# A minibinder for phosphoglycerate mutase

The binder covers a surface of helices and loops on the 2,3-diphosphoglycerate-dependent phosphoglycerate mutase of *Slackia heliotrinireducens*, where aromatic side chains mix with charged ones. The binder has 77 residues and three helices.

Target sequence: MGPLTVYLVRHAPTAGNLERRYIGVTDEPLCPEGQKRVAETCLDIPPADVVYTSGMVRTVQTASVLFPQAEQVAVPDLHEMDFGTFEGRTADEMADDAAYREWVDGWCLGRCPQGEDRAGFVARVCKGFDALAEDAHRRGLSQVAAVVHGGTIMALLSSYAEPAKDYYDWHASWCHGYVCACERVGGAWRMVVEREL

Starting binder: RERRGDRERRRRRFERMRERLEKLRPIIRSFLDKYPDEARELYDELEAFLESDEDDLEAGDRLHLRAMHFLITIDME

Predicted structure:
Amino acid sequence: MGPLTVYLVRHAPTAGNLERRYIGVTDEPLCPEGQKRVAETCLDIPPADVVYTSGMVRTVQTASVLFPQAEQVAVPDLHEMDFGTFEGRTADEMADDAAYREWVDGWCLGRCPQGEDRAGFVARVCKGFDALAEDAHRRGLSQVAAVVHGGTIMALLSSYAEPAKDYYDWHASWCHGYVCACERVGGAWRMVVEREL
Amino acid sequence: RERRGDRERRRRRFERMRERLEKLRPIIRSFLDKYPDEARELYDELEAFLESDEDDLEAGDRLHLRAMHFLITIDME
């Protein structure tokens, strides 16, 4: 499988995002401020023929604005972490919730009740990237865009970026992200981050 | 009024809590260049707590909650 350039972009915010709520599998659309932010965003990248999303409405809406000429292809495994019973809530609302306090005490690595743990989330996202890369290869593409989630970007880059950085070092601003030169080496992905977007 | 065993357990819990906050300090500091308003407030509170002689476990635990919430939900402009 030949090399693949991926323009990896975080979706614009929803209302729950701006209220600092955990928004994973909750399928919220962009809020008015989010629509304004993405409309004002100019990414310095060439046009893409295909943009991959997670299929969640916030990624679809963001991709429609940033890549209006691209064909959208949904890759569901790229969706954000399922925060389970924490979905739609803030840290202040859960400050006395025993499950939330236990999750934080374990550095948020453990399982969100009725949701995902970090290891499972990372594994699912990496599987999603394999599907993205296979589809891009089948289409004969060497560069594509992907509009995904903050957690998705951190999961991919903490798994594959060279040189390696810690999970939270790969944070991205709304509507921004990274240019990644991706290559499969010895059965594993390697992602060279060429620049921030 | 606390028994010696209870005071020792509380002291060990406090030390573990401080160790966690010490680990968070450089992580939050790394955000100061790009996100000065939100990260600065959190970083200053971490510094003040760690510099104090307070042994308030609940205050420390809530600061840990706020730090992890910041890292997961940061509104990055």

All structures and binding outcomes here are predicted in silico, with a model's score of the interface standing in for measurement.

At the start, binder helix 3 lies across target Y22, F83, V104, C108 and Y168, while helix 1 meets target W107 and H171. Each mutant is made from the best design so far and compared with it. Its edits are carried forward only if it improves on that design.

## Around target W107

K23Q/E58R/F70L gives a large predicted loss. In helix 1, Q23 still rests on target W107, as the lysine did. In helix 3, the charge reversal at 58 removes a salt bridge to target R101, and L70 loses a faint contact with target R20. The binder also shifts, and its T73 stops hydrogen bonding to target R20. No single edit can be blamed.

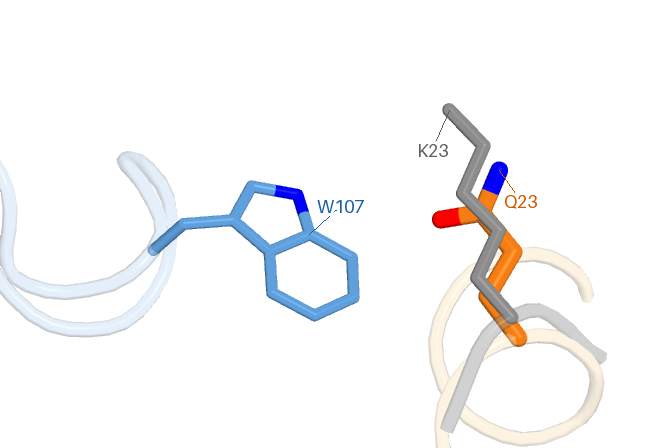
K23Q beside target W107, with the old side chain in gray, the new one in orange and the target in blue. Each close-up shows one of several predicted models, with close polar atoms joined by dashes; the discussion ignores those that don't recur across predictions.

L24M alone is far inferior by the score. Both side chains reach from helix 1 to target W107. Branched leucine may fit the indole better than flexible methionine, but the contacts do not explain so large a drop.

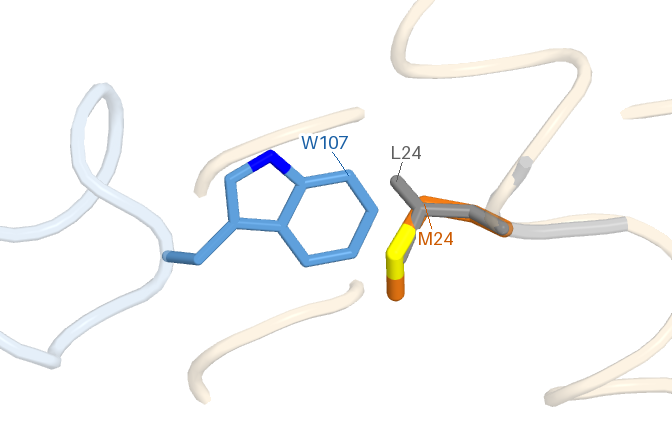
L24M next to target W107.

## The end of helix 3

F70W/I72V/I74G brings a predicted gain. The smaller V72 leaves target Y22 but stays against F83, W103, C108 and Y168, while W70 only grazes target H171. In the following loop, G74 replaces isoleucine's marginal contacts with a backbone hydrogen bond to target R10, perhaps because glycine lets the chain turn more freely. Three salt bridges disappear elsewhere. The credit cannot be divided among the edits, and all three enter the best design so far.

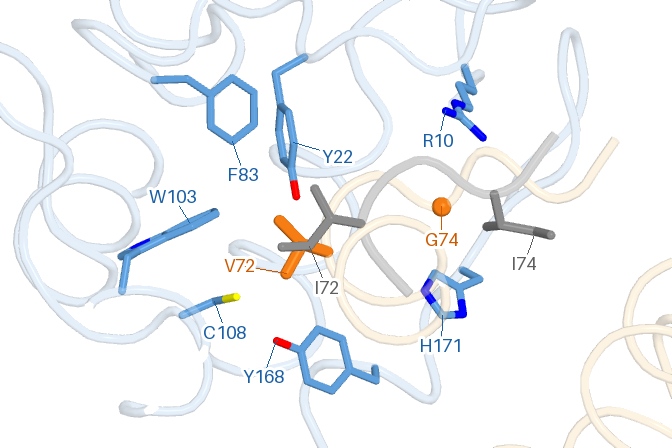
I72V and I74G among target R10, Y22, F83, W103, C108 and Y168.

With L71S comes a predicted loss. Serine keeps this helix 3 position's contact with target Y168 and its backbone hydrogen bond to target H171. It probably covers the tyrosine ring less well, being small and polar.

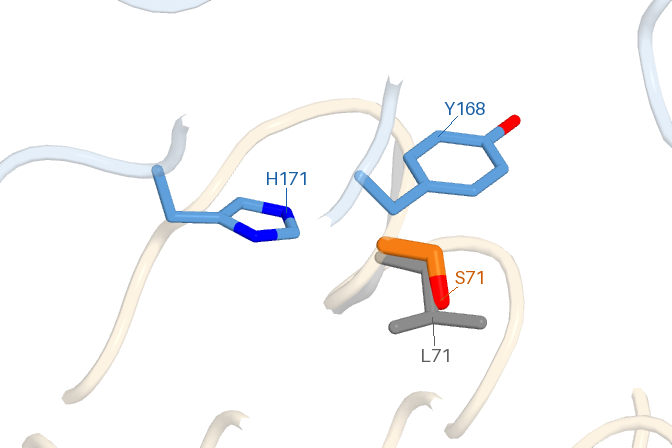
L71S with target Y168 and H171.

## Across helix 1, helix 3 and the tail

The mutant R20Y/F31W/M76E is inferior by the score. In helix 1, Y20 preserves arginine's contacts with target D105 and W107, and W31 adds packing and a hydrogen bond with target Y168. In the tail, E76 loses methionine's contact with target H171. That loss, or the missing positive charge near target D105, may outweigh the additions.

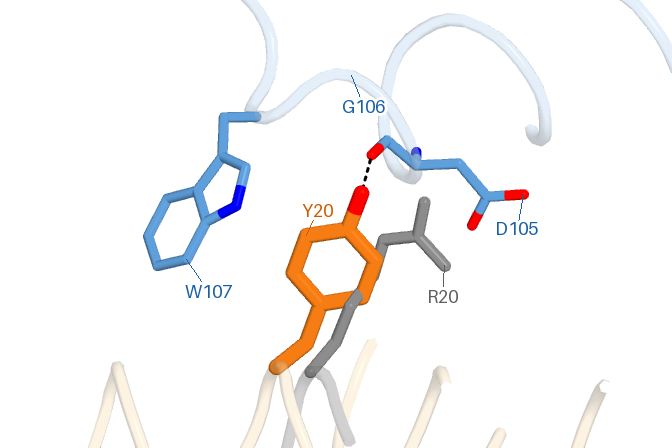
R20Y alongside target D105, G106 and W107.

H64A/L71A/E77M produces a predicted loss. A64 no longer reaches from helix 3 to target V104, and A71 still touches target Y168 but lacks the backbone hydrogen bond to H171. At the binder's terminus, neutral M77 gives up a salt bridge to target R37. Any of these could contribute.

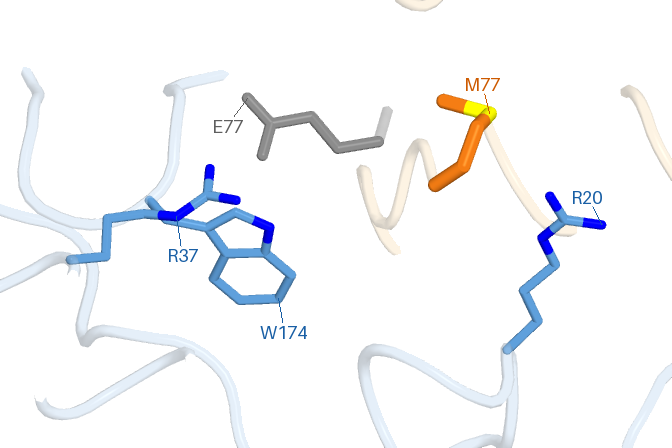
E77M near target R20, R37 and W174.

For K34P/H64N/L71F, the predicted loss is large. P34 removes lysine's salt bridge to target E196 and hydrogen bond to target Y178, and proline may distort the end of helix 1. N64 only brushes target V104. The larger F71 reaches target W107 as well as Y168, but its own effect is not isolated.

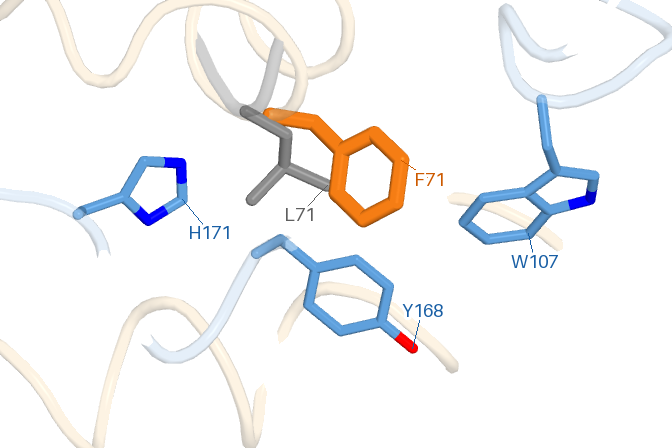
L71F with target W107, Y168 and H171.

By the score, R20K/V72F/D75T is inferior. K20 loses contact with target W107 and the hydrogen bond to the backbone of target D105. In the tail, T75 gives up a salt bridge to target R10 and packing against W174. F72 adds target M81 to its neighbours, while binder M68 leaves target C108, which could reflect crowding.

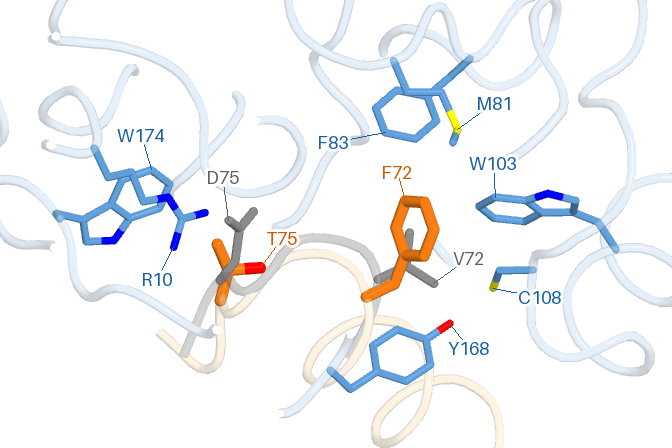
V72F and D75T amid target R10, M81, F83, W103, C108, Y168 and W174.

K23F/L24H/H64W results in a predicted loss. Positions 23 and 24 still touch target W107, and W64 now reaches it while keeping target V104. The contacts offer no clear cause, although three new rings around one tryptophan may fit poorly.

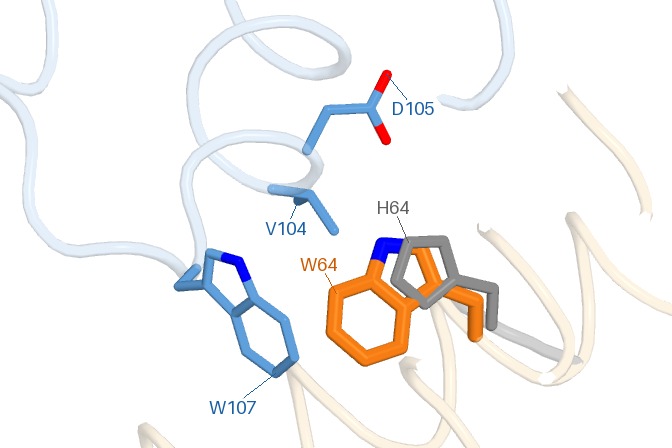
H64W beside target V104, D105 and W107.

## Helix 3 opposite target R101

L65D is superior by the score. Leucine lay against target A95, Y100, R101 and V104, whereas aspartate keeps Y100 and forms a salt bridge with R101. Pairing with the arginine's charge seems more useful here than broader nonpolar contact, though hydrogen bonds also rearrange elsewhere. D65 joins the best design so far.

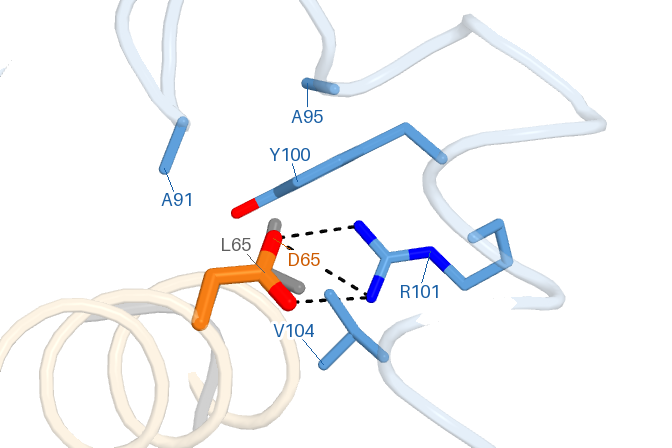
L65D among target A91, A95, Y100, R101 and V104.

## Helix 1 and the terminal residues

E22R/S30R/E77N leaves the score essentially unchanged. In helix 1, position 22 stays clear of the target, while R30 makes new salt bridges to target D166 and D169. N77 loses the salt bridge to target R37 and the hydrogen bond to S173. These effects may cancel, or each may be small. The edits are not kept.

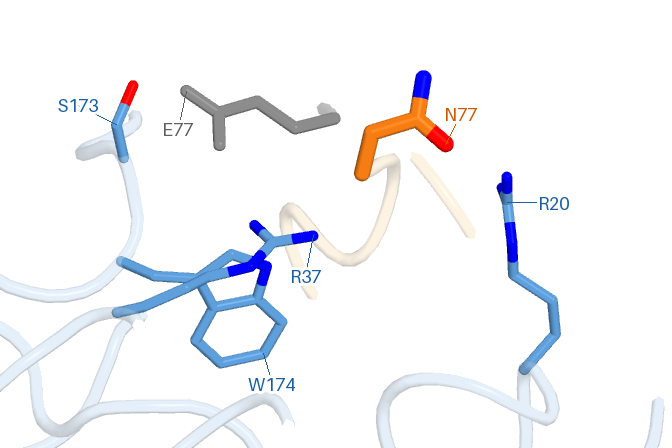
E77N near target R20, R37, S173 and W174.

R20M/L42A/M76E shows a large predicted loss. M20 stays against target D105 and W107 but cannot form arginine's salt bridge, and E76 again loses target H171. Position 42, in helix 2, has no lasting target contact before or after, so any cost of A42 might lie in the binder's own packing.

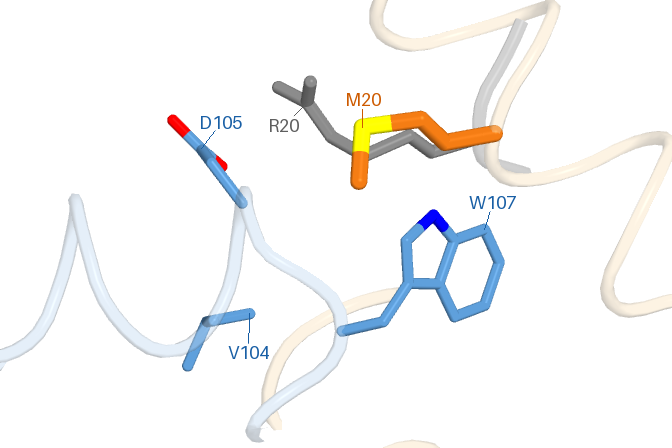
R20M with target V104, D105 and W107.

S30R alone is about level with the best design so far, which stays in place. Where serine had no regular partner, arginine again pairs with target D166 and D169. The cost of stripping water from these charges may offset their attraction. Since adding E22R/E77N to this edit also changes little, the salt bridge of binder E77 appears dispensable.

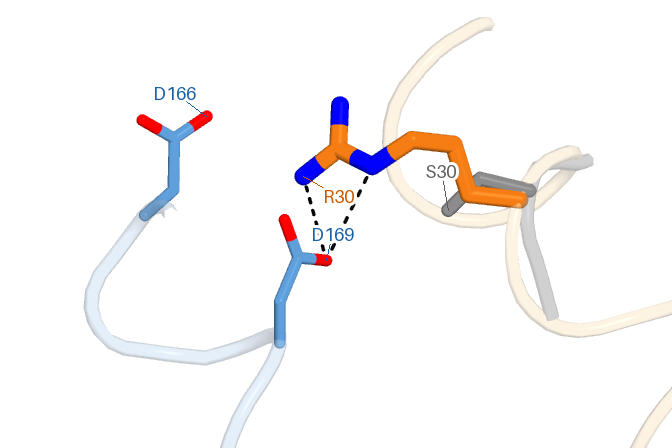
S30R beside target D166 and D169.

F31V leads to a predicted loss. Phenylalanine lies against the rings of target Y168 and H171, while valine only skims Y168 and D169. Binder Y35 and M76 also lose interactions with target H171. Valine seems too short to fill this part of the interface.

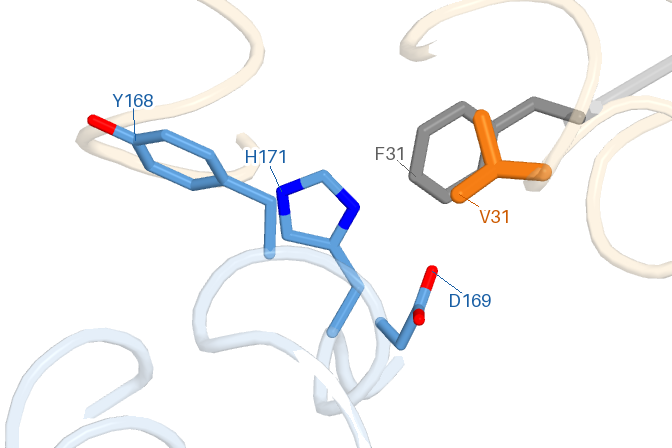
F31V with target Y168, D169 and H171.

R20M/F31V/E77N is inferior by the score. M20 lacks the salt bridge to target D105, and V31 again forfeits the ring packing. N77 trades target R37 and S173 for a hydrogen bond to target R20. Given its result alone, F31V could be enough to explain the loss.

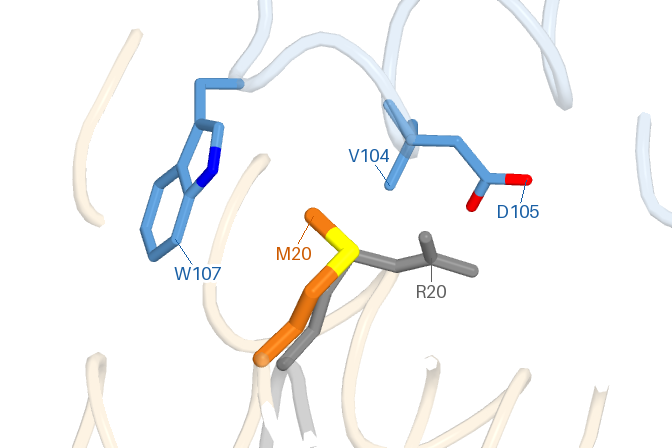
R20M in this mutant, next to target V104, D105 and W107.

## The whole interface

The best design overall carries L65D/F70W/I72V/G74 in its third helix and tail, the glycine coming from I74G. It is superior to the start by the score, and its interface is modelled with confidence.

Final binder: RERRGDRERRRRRFERMRERLEKLRPIIRSFLDKYPDEARELYDELEAFLESDEDDLEAGDRLHDRAMHWLVTGDME

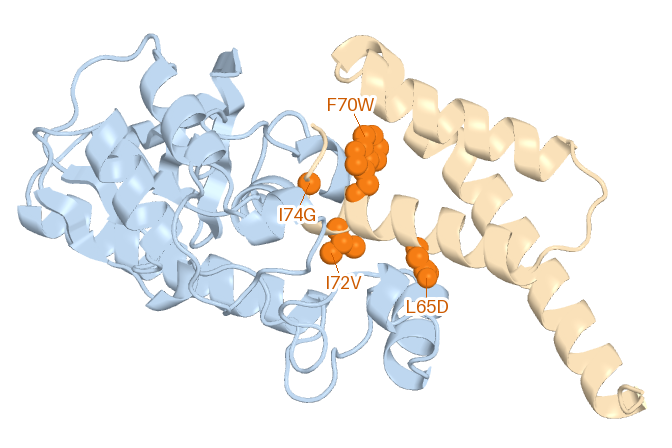
The final complex, with the target in pale blue, the binder in pale orange and the side chains that differ from the start as orange spheres.

The predictions favor a binder that covers the target's aromatic residues with well-fitted nonpolar side chains. Single edits support leucine at 24 against target W107, phenylalanine at 31 against target Y168 and H171, and leucine at 71 against target Y168. Binder M68 and H69 also sit in the interface, but are untested.

The predictions also favor aspartate at 65, opposite target R101, and, as a group, tryptophan at 70, compact valine at 72 and glycine at 74 near target R10. Evidence for keeping binder R20, K34 and D75 as partners for target D105, E196 and R10 comes only from combined edits, as does that for the packing of binder H64 and M76.

The edits most clearly disfavored are L24M, F31V and L71S. An added contact is no guarantee of better predicted binding: even new salt bridges from binder position 30 bring no clear gain.